Q: The target is a nitroreductase family deazaflavin-dependent oxidoreductase from Nocardia.

Target sequence: MSGPGAKFLAPVVPFWVVLETTGRHSGQPRRKPLARGITEGTQMLLVSVHGRRADWVRNIEADPRVRLRTGLRWRSGIASVEPLTPQQLERFNDYVRSAASRFAMDGTEQVLVRIDTNSSAR

Starting minibinder: DEFFFGMSADEKFRRMERAYRRASRRKVRENRERVERIESPEEVRRIYRRALRALERRFGPPVPIFDEFDLESDDEAYLRRMLRMLLRFLN

The predicted pose of the binder on its target:
């Protein structure tokens, strides 16, 4: 019974989030599941191991208004892109750190994406 | 679409890391050579999409590292590197 009744995601789903950005070419909403980052007050910190080779990062640089889904709740936010420092990376879980290490050796400029959700009346 | 496919995120991470480390050196070399011989970027993208679906079947969606990459990127060298990395997880 995976139909309508299955919308109940009753268990906490802490690892994945969904980020919605505005497609820079299409102007349409684009939704991407991402590894959950760090909650810091009203901010969510995410890592792009591809840096500016990730669609969602390029979309943010064109239009920083985003929506972020954690669990069942959508929240609006403003995203900014910063260089990823080793100190920031150490705060993330093993999955993110391992992925970043794999791509760091390829000369990729990885980024931290900071989403400020303090305007989240939705 | 947000439920887990019977595996915690930690378990998925550990399984993916093991697959990466255990990849046969011969198979990795063979895949590298095969990817280098592909002339068409469109064919690289097509193979990438197939391989990504295989990765999702093996480890369960989502696989954020590989599914968030801009597959229409004009950086063809990076595109080929991403395909090689993806294939290593499938070994």
């Amino acid at each position: 019974m995976s139909g309508p009744g299955a919308k109940f995601l009753a268990p906490v789903v802490p690892f994945w989030v969904v980020l919605e950005t505005t497609g820079r070419h299409s102007g349409q909403p684009r939704r991407k599941p991402l590894a959950r980052g760090i909650t810091e007050g009203t901010q969510m910190l995410l890592v792009s191991v591809h840096g500016r080779r990730a669609d969602w990062v390029r979309n943010i640089e064109a239009d920083p208004r985003v929506r972020l889904r954690t669990g069942l709740r959508w929240r609006s936010g403003i995203a900014s892109v910063e260089p990823l420092t080793p100190q920031q990376l150490e705060r993330f879980n093993d999955y993110v750190r391992s992925a970043a290490s794999r791509f760091a050796m390829d000369g990729t400029e990885q980024v931290l994406v900071r989403i400020d959700t303090n305007s989240s009346a939705r | 679409d947000e439920f887990f496919f019977g595996m915690s995120a930690d378990e998925k991470f550990r399984r993916m890391e093991r697959a990466y480390r255990r990849a046969s050196r011969r198979k990795v070399r063979e895949n590298r050579e095969r990817v280098e011989r592909i002339e068409s970027p469109e064919e690289v993208r097509r193979i990438y999409r197939r391989a990504l679906r295989a990765l999702e079947r093996r480890f369960g969606p989502p696989v954020p590292i590989f599914d968030e990459f801009d597959l229409e990127s004009d950086d063809e060298a990076y595109l080929r590197r991403m395909l090689r990395m993806l294939l290593r997880f499938l070994n």

A: All structures and binding outcomes here are computed predictions, and none comes from an assay.

Q: What is the predicted effect of E17S on binding?

A: Improvement. In the binder's first helix, Glu17 hydrogen-bonds to target Ser98 and forms a salt bridge with Arg102, whereas serine only grazes Arg102. Binder Ile65 also loses contact with target Tyr95. These losses don't explain the gain, but they suggest the salt bridge is dispensable. This mutant becomes the reference, the design to beat.

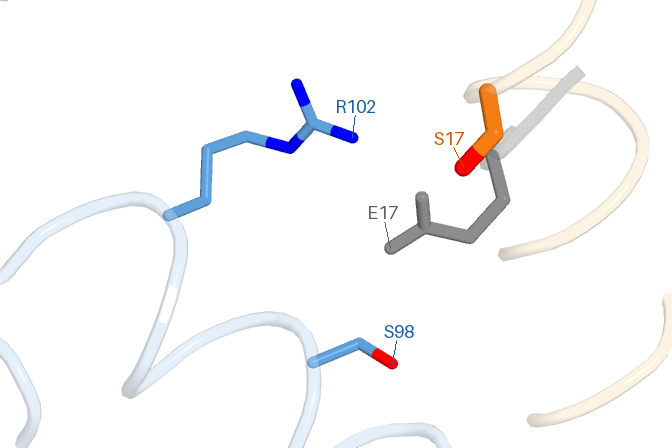
E17S beside target Ser98 and Arg102, with the old side chain gray, the new one orange and target residues blue. In every panel, a dashed line is a polar contact in that particular model; a bond that most other predictions lack is treated as absent in the text.

Q: Relative to the reference, would P64L be expected to raise or lower binding?

A: Lower it sharply, most likely. Pro64, in the binder's fourth helix, rests against target Trp16 and Tyr95. With leucine, no reliable binding arrangement emerges. Proline's compact ring restricts the backbone, and that shape or stiffness may be needed here.

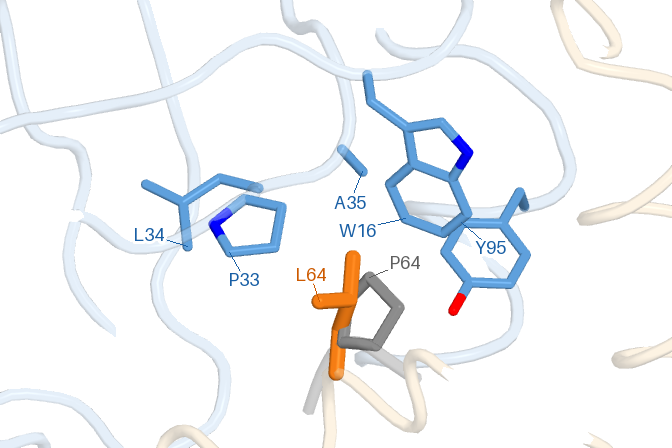
P64L with target Trp16, Pro33, Leu34, Ala35 and Tyr95.

Q: I need a binder at least as good as the reference. Does the mutant with A9F, D70Y and M82L clear that bar?

A: No, it is predicted to fall far short, and its placement is uncertain. In the reference, first-helix Ala9 touches target Trp16 and Tyr95, and fifth-helix Met82 touches target His50 and Phe103. The binder's loop residue Asp70 forms salt bridges with target Arg24 and Arg58, which tyrosine cannot supply. Lost charge or crowding could be responsible, but no substitution can be singled out.

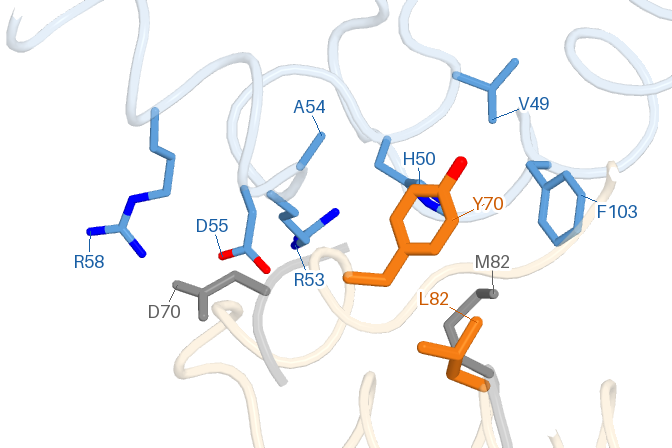
D70Y and M82L laid onto the earlier pose, near target His50, Arg53, Asp55, Arg58 and Phe103.

Q: How would you sum up the predicted effect of P64A?

A: A decline. Alanine keeps the contact with target Trp16 but loses Tyr95, and the binder shifts, its Asp67 gaining a salt bridge with target Lys32. Since both a smaller and a larger residue fare worse, proline's ring itself probably matters.

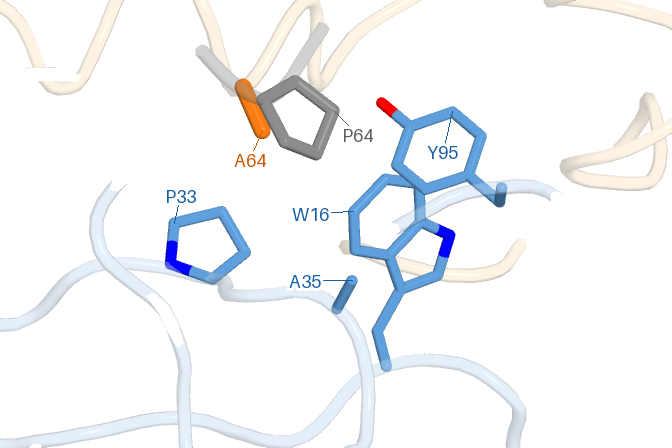
P64A with target Trp16, Pro33, Ala35 and Tyr95.

Q: Would S8T, F13A and E68A together be expected to raise or lower binding?

A: Lower it greatly, most likely, with no dependable pose. In the reference, the binder's loop residue Ser8 touches target Phe15, and first-helix Phe13 lies against target Tyr95 and Ser98. Fourth-helix Glu68 contacts target Leu34 and hydrogen-bonds to Trp56 and the Asp55 backbone. The alanines strip large side chains from separate patches, though each substitution's share is unknown.

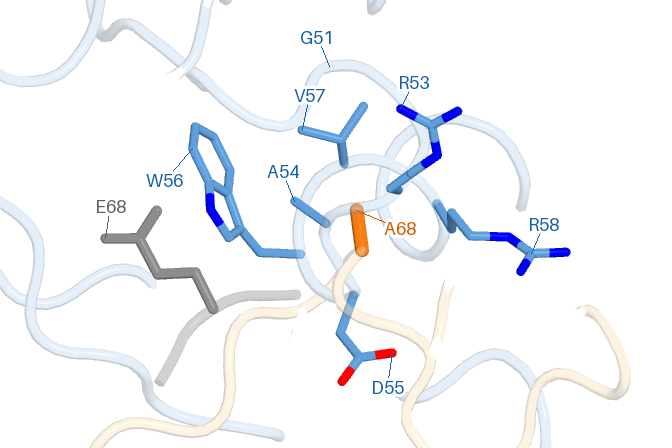
E68A laid onto the earlier pose, near target Arg53, Ala54, Asp55, Trp56 and Arg58.

Q: Does A51G at least match the reference?

A: Yes, and it is predicted to surpass it. Position 51, in the binder's third helix, has no lasting target contact as either residue. Elsewhere, binder Met7 gains a backbone hydrogen bond to target Trp16, and binder Asp70 settles against target Arg53 and Ala54. Any benefit is presumably indirect, perhaps a small adjustment of the fold. A51G joins E17S in the reference.

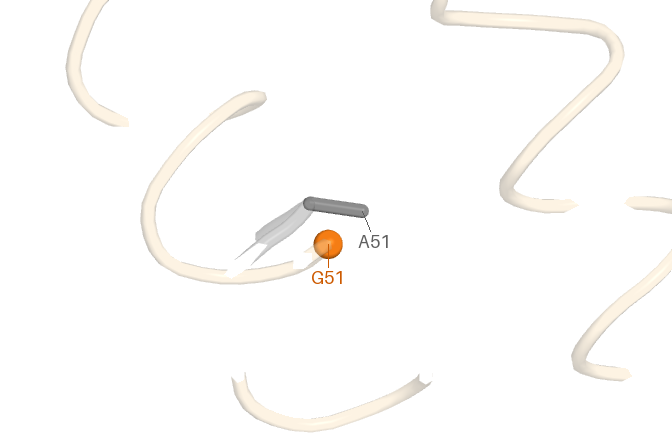
A51G, with no target residue near enough to draw.

Q: What is the forecast for K12M?

A: Decline. Lys12, in the binder's first helix, has no steady target contact in the reference, while methionine reaches target Trp16. Binder Ala9 picks up target Phe15, but it and Asp10 lose target Tyr95, and binder Asp70 stops packing against target Arg53. The new hydrophobic contacts apparently don't repay those losses in this setting.

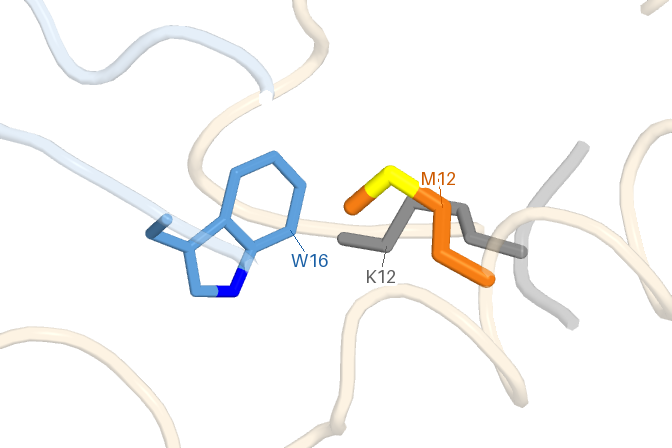
K12M beside target Trp16.

Q: Which way would G6D, E56R and E68A together be expected to move binding?

A: Far down, most likely. Binder positions 6, in a loop, and 56, in the third helix, make no steady target contact before or after. Ala68 merely brushes the pocket where glutamate bonds to target Asp55 and Trp56, and binder Phe69 and Met85 lose target Arg53 and Arg102, respectively. E68A is the natural suspect, but it isn't isolated.

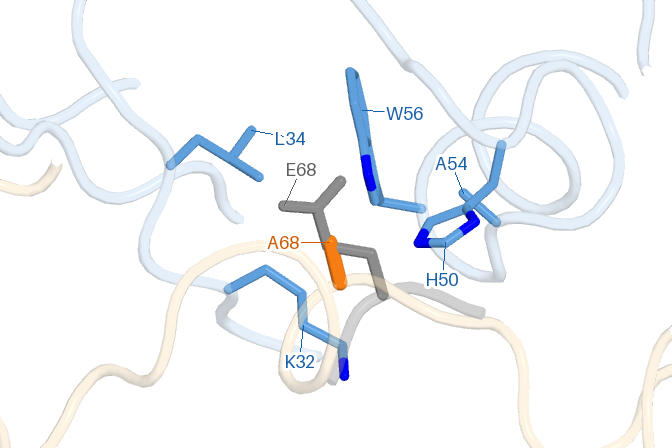
E68A with target Lys32, Leu34, His50, Ala54 and Trp56.

Q: Is R81M at least as good as the reference?

A: No, it is predicted to fall well short. Both side chains touch target Met105 from the binder's fifth helix, so that contact doesn't explain it. The pose shifts, however. Despite new contacts, including a salt bridge from binder Glu72 to target Arg30, binder Met7, Asp10 and Ile65 lose their holds on target Trp16, Tyr95 and Val49, respectively. Arginine may help keep the binder seated.

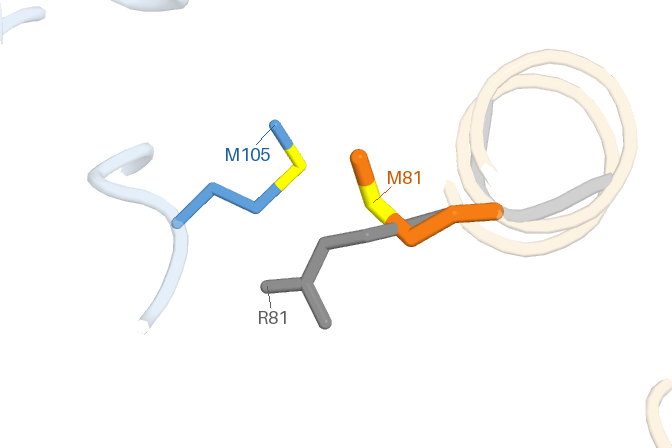
R81M beside target Met105, with the old binder laid onto the new pose.

Q: In brief, what change in binding is predicted for A9G?

A: Essentially none. Binder Ala9 nestles against target Trp16 and Tyr95, while glycine only skims Phe15 and Trp16. Binder residues 7, 8 and 10 shed contacts too, suggesting that this stretch contributes little or adapts easily. The reference keeps alanine.

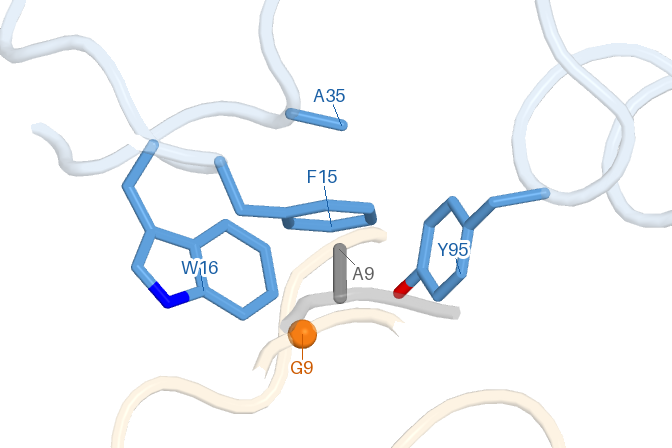
A9G with target Phe15, Trp16, Ala35 and Tyr95.

Q: Should E68D be expected to raise or lower binding?

A: Lower it markedly, most likely. Aspartate keeps the charge but is one carbon shorter. It touches target Lys32 and Trp56, yet loses Leu34 and the hydrogen bonds to Trp56 and the Asp55 backbone. Binder Phe69 also leaves target Arg53. This lone substitution suggests that the pocket needs glutamate's reach as well as its acidic group.

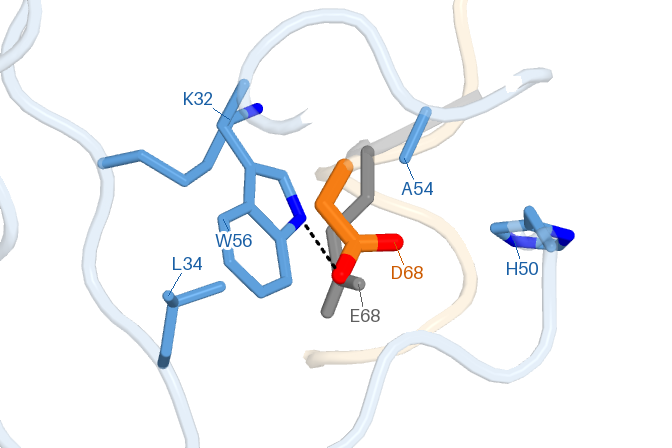
E68D with target Lys32, Leu34, His50, Ala54 and Trp56.

Q: Does the combination of G6D, K12M and I65E meet the bar set by the reference?

A: Yes, and it is predicted to exceed it. In the binder's fourth helix, Glu65 keeps isoleucine's contacts with target Val49, Ala99 and Phe103 and its backbone hydrogen bond to His50. It adds packing and a hydrogen bond with target Tyr95, plausibly because glutamate combines a nonpolar stem with a polar tip.

Binder Met12 now lies against target Phe15 and Tyr95, Asp6 grazes target Leu9, and binder Met7 pairs backbones with target Phe15. K12M alone is unfavorable in the predictions, so context seems to matter, and no single substitution earns the credit. All three enter the reference.

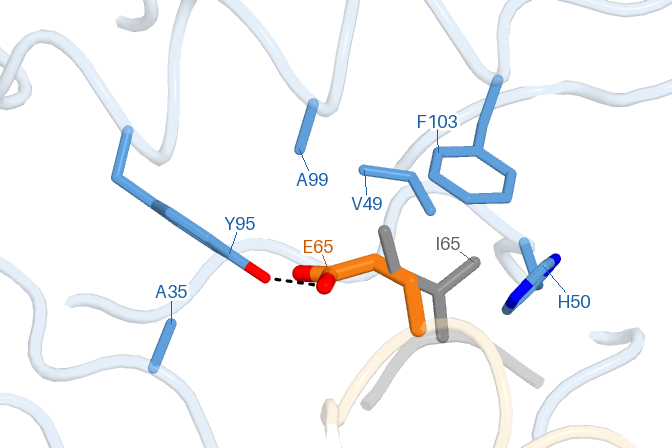
I65E with target Ala35, Val49, His50, Tyr95, Ala99 and Phe103.

Q: What is the short verdict on predicted binding for E56R, P64L and E68A together?

A: A steep decline. Binder position 56 still has no steady target contact. Leu64 adds target Trp16, Pro33 and Ala35 to proline's Phe15 and Leu34, but binder Met7 and Pro62 lose their hydrogen bonds to target Phe15 and Trp16. Ala68 gives up the bonds to target Asp55 and Trp56. Blame can't be divided, though the result agrees with the single substitutions at 64 and 68.

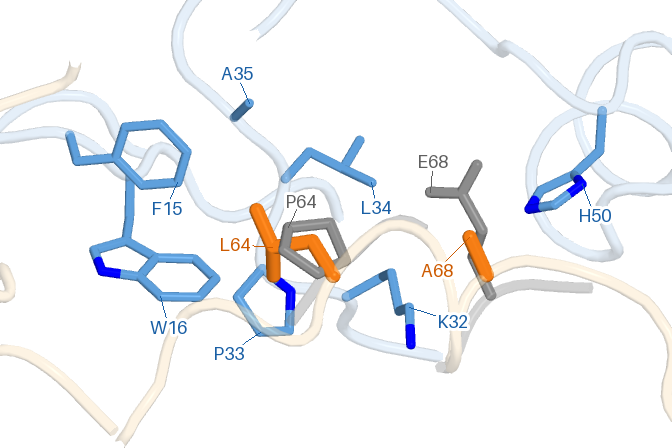
E68A and P64L with target Phe15, Trp16, Lys32, Pro33, Leu34, Ala35 and His50.

Q: Is F69M expected to strengthen or weaken binding?

A: Weaken it, most likely. Phe69, in the loop after the binder's fourth helix, leans on target His50. Methionine makes only glancing contact with target His50, Arg53 and Asp55. A flat, rigid ring probably suits the histidine better than a flexible chain does.

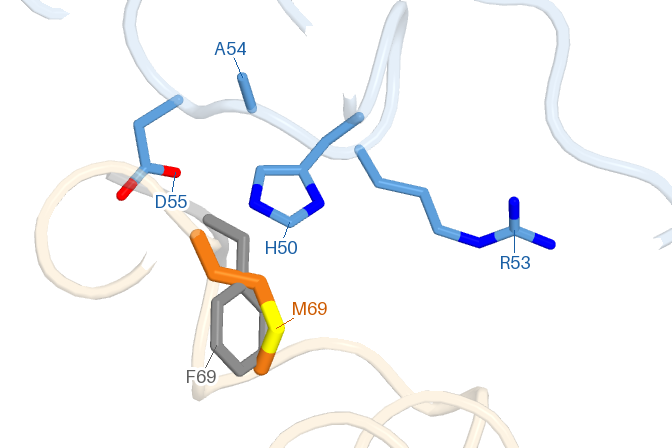
F69M with target His50, Arg53, Ala54 and Asp55.

Q: Does F5L hold up against the reference?

A: Yes, it is predicted roughly to match it. In the binder's N-terminal loop, Phe5 touches target Trp16, whereas leucine touches target Pro14. One hydrophobic contact seems to stand in for another. With no clear gain, the reference keeps phenylalanine.

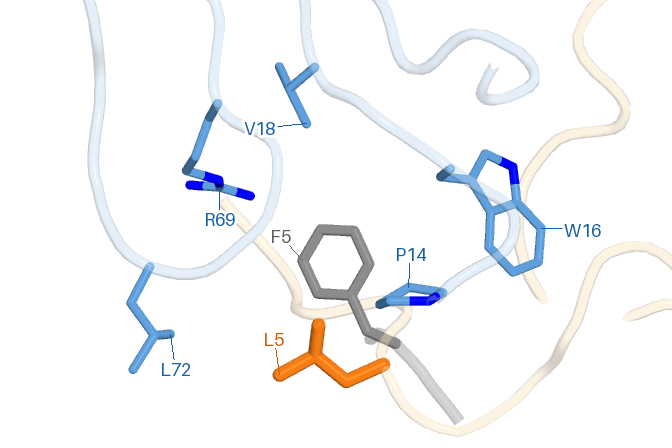
F5L with target Pro14, Trp16, Val18, Arg69 and Leu72.

Q: How would you label the predicted effect of D1E, F13Y and M82L together?

A: A large decline. The binder's first residue has no steady target contact either way, and Tyr13 keeps phenylalanine's contacts with target Asp94, Tyr95 and Ser98. Leu82 retains target His50 but loses Phe103, perhaps for lack of methionine's reach. Binder Met7 and Pro62 also lose their bonds to target Phe15 and Trp16. The cause can't be pinned on one substitution.

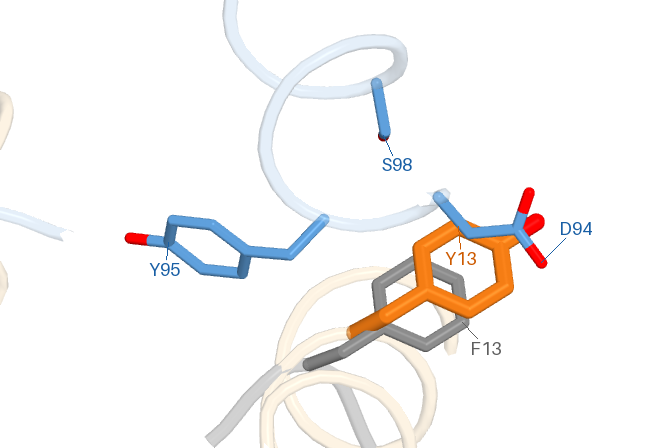
F13Y with target Asp94, Tyr95 and Ser98.

Q: Would D74V be expected to raise or lower binding?

A: Lower it, most likely. Asp74, in the loop before the binder's fifth helix, has no steady target contact, while valine touches target Arg53. Some other contacts appear, but binder Met7 loses target Phe15 and Trp16, and binder Pro61 loses Trp16. Aspartate may suit this loop or the nearby positive charge better, though the contacts don't settle it. The substitution is not kept.

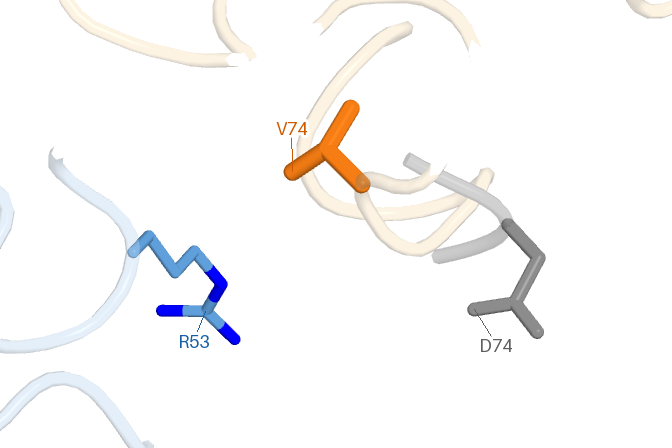
D74V beside target Arg53, with the old binder laid onto the new pose.

Q: Which design is best overall?

A: The one carrying G6D, K12M, E17S, A51G and I65E. It is predicted to bind far better than the starting design, and its interface is modelled with confidence.

Final sequence: DEFFFDMSADEMFRRMSRAYRRASRRKVRENRERVERIESPEEVRRIYRRGLRALERRFGPPVPEFDEFDLESDDEAYLRRMLRMLLRFLN

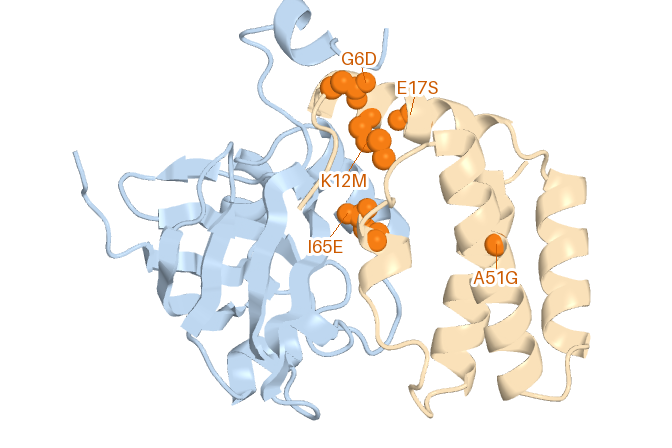
The whole final complex, with the target pale blue, the binder pale orange and the side chains that differ from the start as orange spheres.

Q: What does this target want from a binder?

A: The predictions favor an interface built around the binder's fourth helix and the loop after it. Position 64 wants proline against target Phe15 and Leu34, position 68 a glutamate long enough to bond with target Trp56, and position 69 an aromatic ring against target His50. Glutamate at 65, reaching target Tyr95, and methionine at 12 are favored as part of a combination with Asp6.

Binder Arg81 and Asp74 are worth keeping, and small residues are favored at 17 and 51. The best model also has binder Phe13 on target Tyr95, Met82 on target Phe103, and Asp70 and Asp75 paired with target Arg24 and Arg53, though none is tested alone. Positions 5 and 9 tolerate leucine and glycine, respectively.

The predictions argue against shortening Glu68, replacing Pro64 or Phe69, and swapping the charged residues at 74 and 81 for hydrophobic ones. An added contact is not reliably a gain, since it often comes with losses elsewhere, especially around target Phe15, Trp16 and Tyr95.